# Antibody replacements against hydroxymyristoyl-ACP dehydratase

The target is hydroxymyristoyl-ACP dehydratase from a Gammaproteobacteria bacterium.

Target sequence, possibly a single domain: MVNDSVNLRVAVSHPCFPGHFPGNPIVPGVVILDMVTENILARYPGCRISGFPKVKFLSPLSPDIEFLLTWEERPDGDIDFYCDTENLRLVQGRIRLDKTR

Starting antibody Fv, with heavy (HC) and light (LC) chains each numbered sequentially: VH: QVQLVQSGAEVKKPGSSVKVSCKAFGGTFTDYTISWVRQAPGQGLEWMGRIDPEDGETNYAQKFQGRVTLIADKSTNTAYMELSSLRSEDTAVYYCAGAPRLTPRISFGIWGQGTMVTVSS VL: DIQMTQSPSSLSASVGDRVTITCRASQGIYKLLAWYQQKPEKAPKSLIYAASTLKSGVPSRFSGSGSGTDFTLTISSLQPEDFATYYCQQLLSSPATFGGGTKVEIK

The two are predicted to dock like this:
């Protein structure tokens, strides 16, 4: 069952693009994961990411292309997440949460 | 770019069944889930059910459970919708619509042209 | 089942008008809502997904907003080709229900 969703975008002005490929800017996978974790953690105060048991990148993301992040809590406490555009899945994976204190 | 082409219009008597086909062209059929949506004359859109052509898994609206059967034939890239025990209120245009299997919560991005089914005595 | 209530059921407007159509879900659906345009005797056409993201090729005068239960489709400057019926659809759960539709007529 979906627990939440948010629309996200990486602006063409983002500092990840200079030097990341002249004439063909692509959002690095780590930038997408950083956005995912930031948005999910905002909904889970007192938690931190302790790992990514699964991550599968399926399609590249270009600057300024809006995508939808959705996620579901698993019975074991891990979070399954999905990032989607109009016709393509960008990335899917699983994050593990631990309490910070 | 997948295109969906449906079978032609049908005129049926009450109590009979109808089977509408939806053939996919120009892409990988199993990359999509196929939903069936009907529209009675002058009325809105009504979701009937969905099939995943990869494994044949189906999901039906409760209103149609027991009367609708969805089938996907991977070898011919064709989905079928069979509706039994037809009544006059089943008179409608029946659409097949596709959503990418991996992004099912986005939208129905491709649609067949529709098949008019008229049920009259 | 999740009920989707659209309003108004119909409206008339002039070319250049700003048109607003609303859709309300009977329970929270997050941003899992699509908008469609349907012209007479044609299949519906996807306009917006994820409540606010324009489908490729859709004119920028179309916009969507909302989250949870209340959603809005806006046409900022109505054009003659926008005469159509518009539907919302929830994509949270099966059955993937549609709103009742809003017919937009050009004066």

None of these binders has been made or tested; all structures and binding effects are computed predictions.

## HC Ile106Thr and LC Leu92Ile

Is this variant worse at binding than its parent, the starting design?

Prediction: Yes, worse. The replacements make CDR-H3 more polar and reshape a hydrophobic side chain in CDR-L3. Neither antibody is placed reliably on the target, so contacts cannot explain the decline.

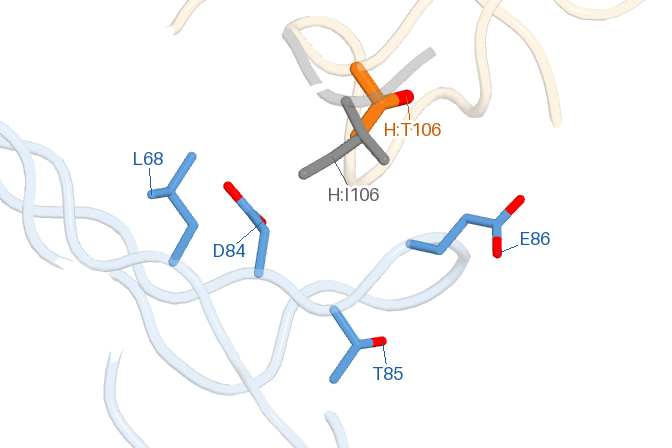
HC Ile106Thr, old side chain gray and new orange, with target Leu68, Asp84 and Glu86 in blue. Each close-up shows one of several predicted models, with close polar atoms joined by dashes; the description keeps to bonds found in a majority of the models.

## LC Lys31Asn

Should I prioritize LC Lys31Asn when choosing binders to make?

Prediction: No; expected binding falls, and the parent stays. A shorter, neutral amide replaces a positive charge in CDR-L1, but there is no dependable pose to interpret.

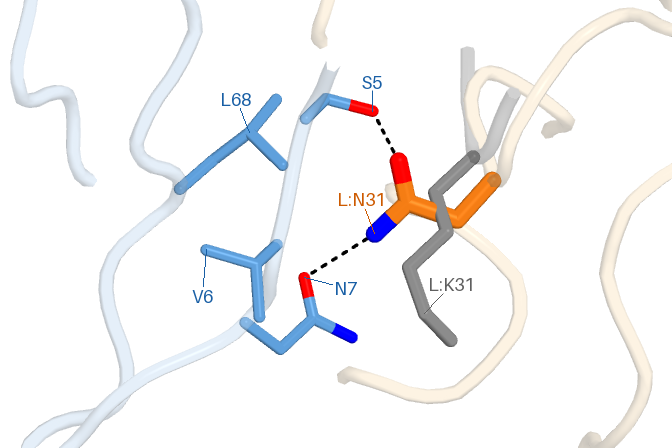
LC Lys31Asn with target Ser5, Val6, Asn7 and Leu68.

## LC Tyr30Arg

Would LC Tyr30Arg tighten or loosen the grip?

Prediction: Tighten it, and this variant becomes the parent. A credible pose emerges, with LC Arg30 hydrogen-bonding to the backbone of target Asn3 and resting against target Asn3 and Asp4. A flexible polar side chain may suit this polar stretch.

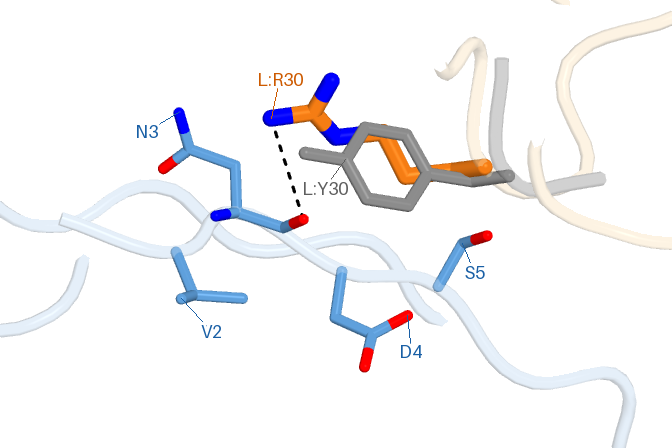
LC Tyr30Arg with target Val2, Asn3, Asp4 and Ser5.

## HC Thr103Ile

Were the binder to carry HC Thr103Ile, how would it fare?

Prediction: Likely far worse than the parent. HC Thr103, in CDR-H3, lies against target Asp84, Leu88 and Arg89. Isoleucine removes its hydroxyl and adds bulk, but the variant's placement is too uncertain to reveal what goes wrong.

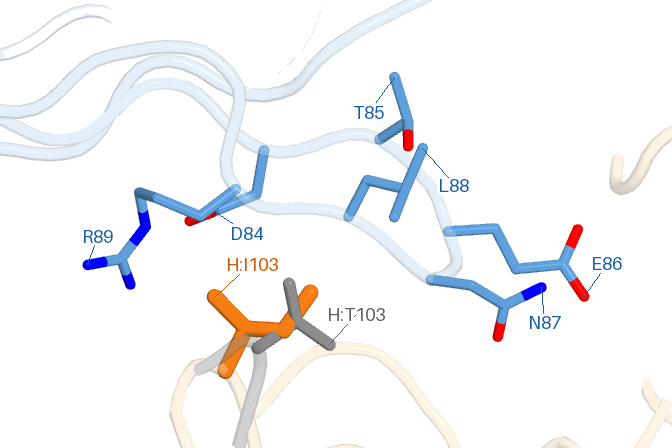
HC Thr103Ile with target Asp84 through Arg89.

## HC Arg105Ser, LC Tyr49Pro and LC Ala50Val

Should these replacements go into affinity maturation?

Prediction: No; they seem to undermine binding severely, leaving no reliable pose. In the parent, framework residue LC Tyr49 covers target Thr85 and Glu86 and hydrogen-bonds to the latter's backbone. LC Ala50 bonds through its backbone to target Asn7 and touches target Leu68, while HC Arg105 only grazes target Glu72. Proline might disrupt the LC contacts, but the effects cannot be separated.

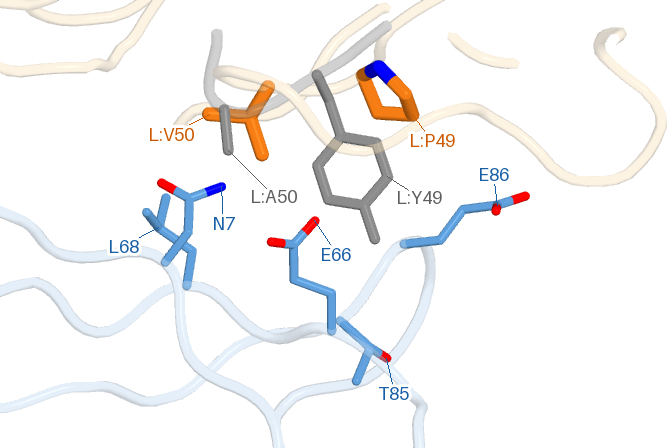
LC Ala50Val and Tyr49Pro, overlaid on the parent's pose, with target Asn7, Leu68, Thr85 and Glu86.

## LC Leu32Gln and LC Thr53Pro

Does this pair bind worse than the parent?

Prediction: Yes, far worse, and the pose becomes uncertain. The parent's LC Leu32 just brushes target Leu68 and Thr70, whereas LC Thr53 hydrogen-bonds to target Asn7 and Glu66. Proline has no hydroxyl for such bonds, a plausible cost, though glutamine may contribute too.

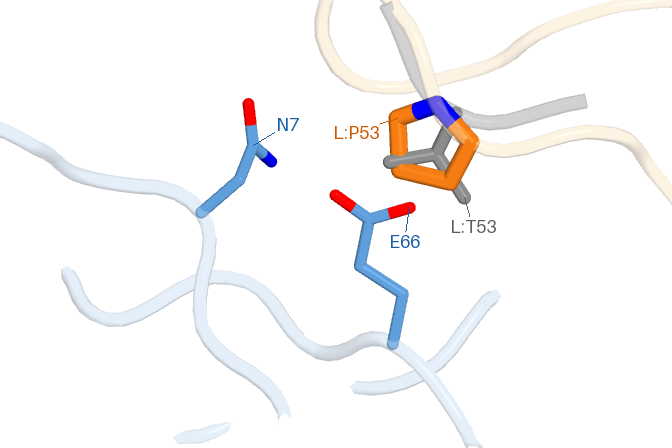
LC Thr53Pro with target Asn7 and Glu66.

## LC Lys31Asn alongside LC Arg30

Does LC Lys31Asn deserve priority now that the parent carries LC Arg30?

Prediction: Yes; modelled binding rises, and the replacement is kept. Lysine hydrogen-bonds to target Asn7 and, through its backbone, to target Ser5. Asparagine reaches both with its side chain, and HC Ile106 trades target Asp84 for Leu68. The same replacement hurts the starting design, so its benefit may depend on the pose that appears with LC Arg30.

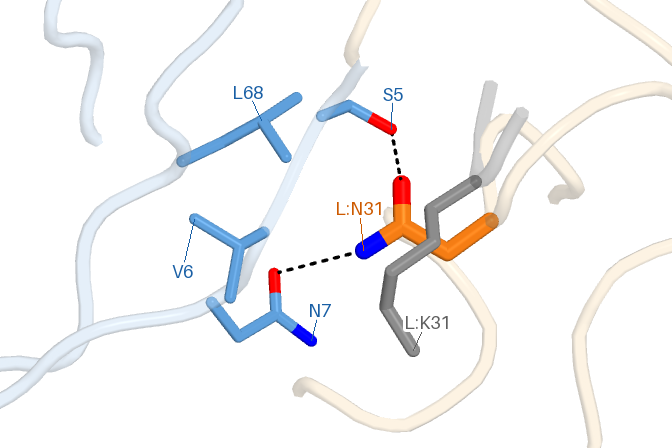
LC Lys31Asn with target Ser5, Val6, Asn7 and Leu68.

## LC Arg30Tyr, LC Asn31Ser and LC Lys55Arg

Would these replacements tighten or loosen the hold?

Prediction: Loosen it greatly. LC Tyr30 keeps the bond to target Asn3's backbone, but LC Ser31 offers only a backbone bond to target Ser5 and loses target Asn7. LC Arg55 exchanges a salt bridge with target Glu86 for a hydrogen bond to target Asn87. These polar losses may outweigh the packing CDR-H3 gains.

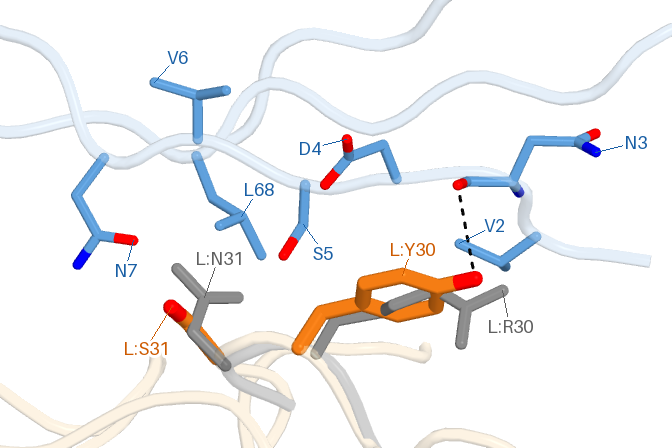
LC Arg30Tyr and Asn31Ser with target Val2 through Asn7.

## HC Ala99Thr and HC Thr103Ile

Were the binder to carry both, how would it compare with the parent?

Prediction: Likely better, and both are carried forward. HC Ile103 retains threonine's contacts with target Asp84 and Leu88 and adds target Asn87 and Arg89, although LC Lys55 loses its salt bridge. The larger hydrophobic surface may fit this loop better. Yet isoleucine alone does badly in an earlier parent, so it may need LC Asn31 or HC Thr99, even though HC position 99 makes no lasting target contact.

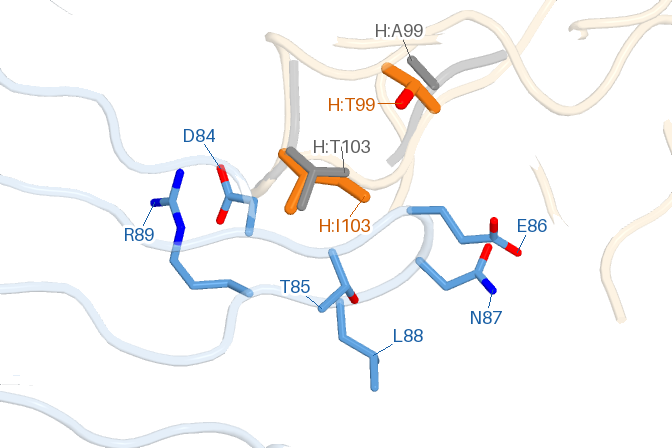
HC Thr103Ile and Ala99Thr with target Asp84 through Arg89.

## HC Gly109Pro, LC Arg30Asn and LC Thr53Ser

Do these replacements belong in affinity maturation?

Prediction: Yes; they seem to boost binding, and all join the parent. LC Ser53 keeps the hydrogen bond to target Glu66 and adds one to target Asn7. LC Asn30 still touches target Asp4 but gives up arginine's bonds to the target backbone, and LC Tyr49 loses its bond to target Glu86. HC Pro109, like glycine, has no steady contact but may stiffen CDR-H3. The contacts do not clearly explain the gain, and no single replacement can claim it.

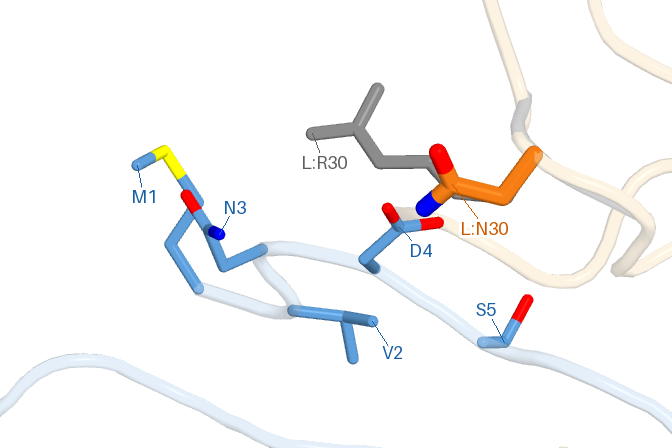
LC Arg30Asn with target Met1 through Ser5.

## LC Asn31Glu, LC Tyr49Lys and LC Lys55Asn

Is this variant a poorer binder than the parent?

Prediction: Yes, much poorer. It adopts a different pose in which none of the new residues holds the target. Gone are LC Asn31's bonds to target Ser5 and Asn7, LC Tyr49's packing against target Thr85 and Glu86, and LC Lys55's faint contact. The new charges may be poor substitutes for an amide and a ring.

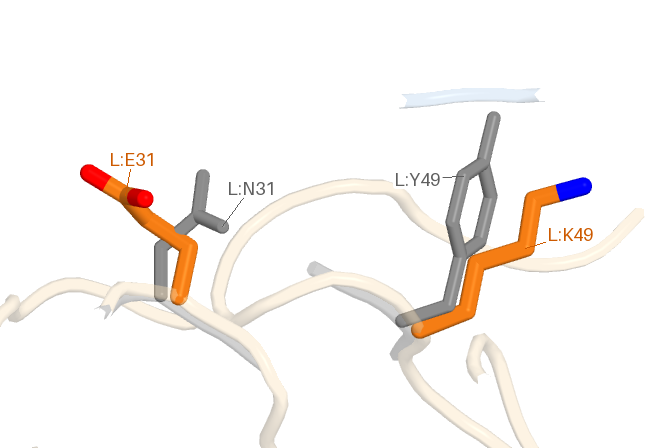
LC Asn31Glu and Tyr49Lys, with the parent overlaid on the new pose and no target residue near enough to draw.

## HC Ile106Val, LC Asn30Pro and LC Tyr49Phe

Would this combination strengthen or weaken the grip?

Prediction: Neither, likely, so the parent stays. HC Val106 keeps target Glu86 but loses target Leu68 and Asp84. LC Pro30 still meets target Asp4, and LC Phe49 still covers target Thr85 and Glu86, suggesting that the ring matters more than tyrosine's hydroxyl.

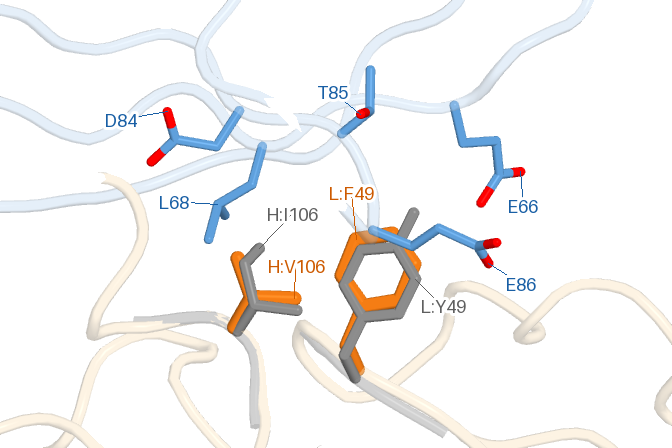
HC Ile106Val and LC Tyr49Phe with target Leu68, Asp84, Thr85 and Glu86.

## HC Arg105Ile and LC Tyr49Leu

Should I put this variant high on the list to make?

Prediction: No; computed binding falls sharply, with no trustworthy pose. In the parent, HC Arg105 leans on target Val2, and LC Tyr49 on target Thr85 and Glu86. Branched hydrocarbons may reproduce neither arginine's reach nor tyrosine's flat face, and either change could be responsible.

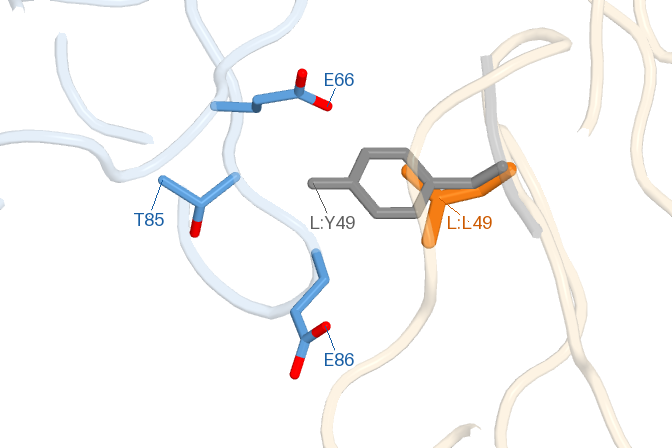
LC Tyr49Leu, overlaid on the parent's pose, with target Glu66, Thr85 and Glu86.

## HC Ile103Val and LC Asn31Lys

How would a binder carrying this pair fare?

Prediction: Likely far worse than the parent. HC Val103 touches the same target residues as isoleucine. LC Lys31 gains packing but loses the side-chain bond to target Ser5. Elsewhere, HC Leu102 and LC Leu32 lose contacts, while HC Arg105 gains a salt bridge to target Glu72. This mixed picture does not readily explain so large a drop.

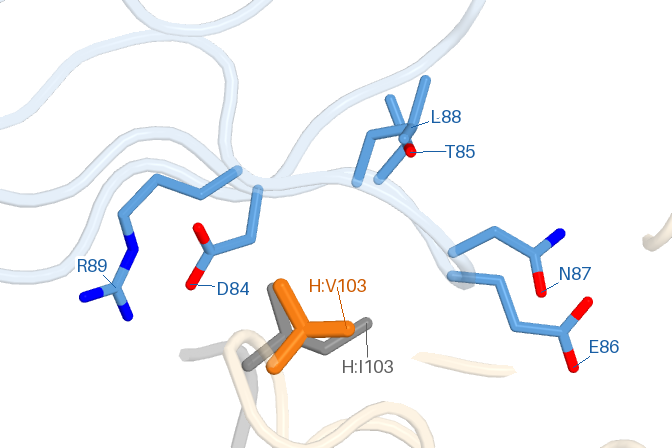
HC Ile103Val with target Asp84 through Arg89.

## HC Arg105Ser

Should HC Arg105Ser alone go into affinity maturation?

Prediction: No; it seems to weaken binding greatly, and the antibody can no longer be placed with confidence. Arginine's only steady contact is with target Val2, which hardly explains the loss. Its length or charge may also help organize CDR-H3.

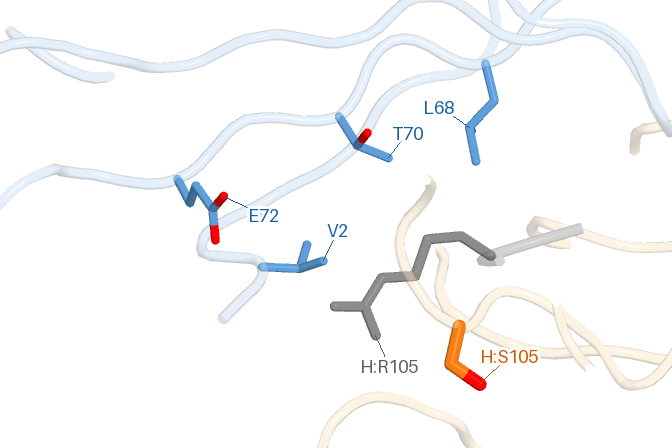
HC Arg105Ser with target Val2, Leu68, Thr70 and Glu72.

## HC Leu102Thr and LC Leu54Ser

Would this pair tighten or loosen the grip?

Prediction: Loosen it markedly. HC Thr102 preserves the backbone hydrogen bond to target Arg89 but loses leucine's packing against it, perhaps because threonine is shorter. LC position 54 only skims target Glu86 either way, though serine could unsettle CDR-L2. LC Asn31 also loses its backbone bond to target Ser5.

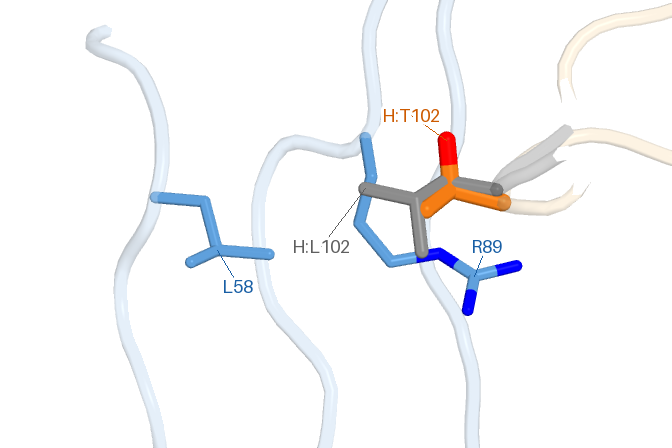
HC Leu102Thr with target Leu58 and Arg89.

## HC Ile103Pro and LC Ser52Asp

Is this variant worse at binding than the parent?

Prediction: Yes, far worse. The pose shifts, and HC Pro103 trades isoleucine's broad packing for contact with target Tyr82 and a backbone bond to target Arg89. LC Asp52 loses serine's hydrogen bond to target Asn7. Either a constrained backbone or the added negative charge might drive the shift.

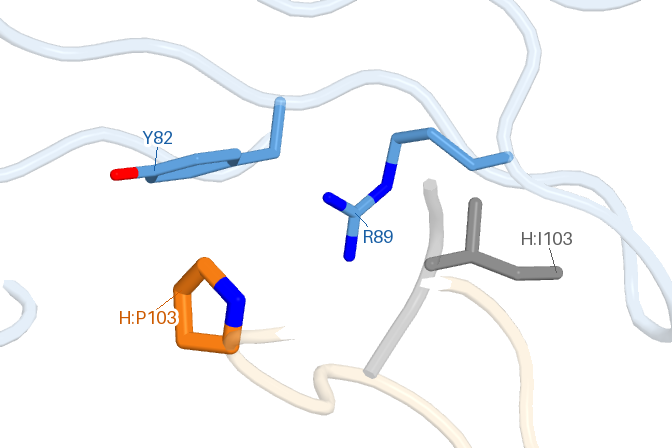
HC Ile103Pro, with the parent overlaid on the new pose, beside target Tyr82 and Arg89.

## The resulting design and what the target wants

Best design overall: VH: QVQLVQSGAEVKKPGSSVKVSCKAFGGTFTDYTISWVRQAPGQGLEWMGRIDPEDGETNYAQKFQGRVTLIADKSTNTAYMELSSLRSEDTAVYYCAGTPRLIPRISFPIWGQGTMVTVSS VL: DIQMTQSPSSLSASVGDRVTITCRASQGINNLLAWYQQKPEKAPKSLIYAASSLKSGVPSRFSGSGSGTDFTLTISSLQPEDFATYYCQQLLSSPATFGGGTKVEIK

Relative to the start, it carries HC Ala99Thr, Thr103Ile and Gly109Pro, and LC Tyr30Asn, Lys31Asn and Thr53Ser. It is predicted to bind far better, with a confidently modelled interface.

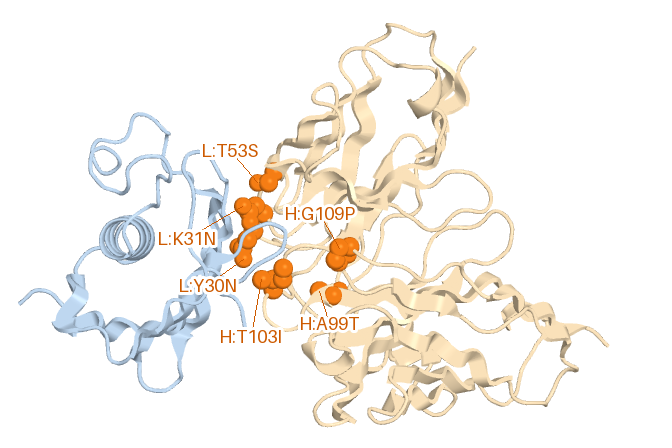
The final complex, target pale blue and binder pale orange, with side chains that differ from the start as orange spheres.

The predictions favor compact, neutral hydrogen-bonding side chains facing target Ser5, Asn7 and Glu66, supplied by LC Asn31, Ser52 and Ser53. They favor an aromatic ring at LC 49 against target Thr85 and Glu86, and hydrophobic HC Leu102 and Ile103 along the target's Asp84 to Arg89 stretch, although isoleucine's value depends on the surrounding sequence. HC Arg105 is worth keeping despite its modest contact. LC 30 and HC 106 appear more tolerant in the final design.

The predictions disfavor serine at HC 105. With less certainty, because the changes come in groups, they also disfavor smaller side chains at HC 102 and 103, charges at LC 31 and 52, loss of the LC 49 ring, and proline at LC 49, LC 53 or HC 103. A replacement that fares poorly in one parent can still merit another try in a different one.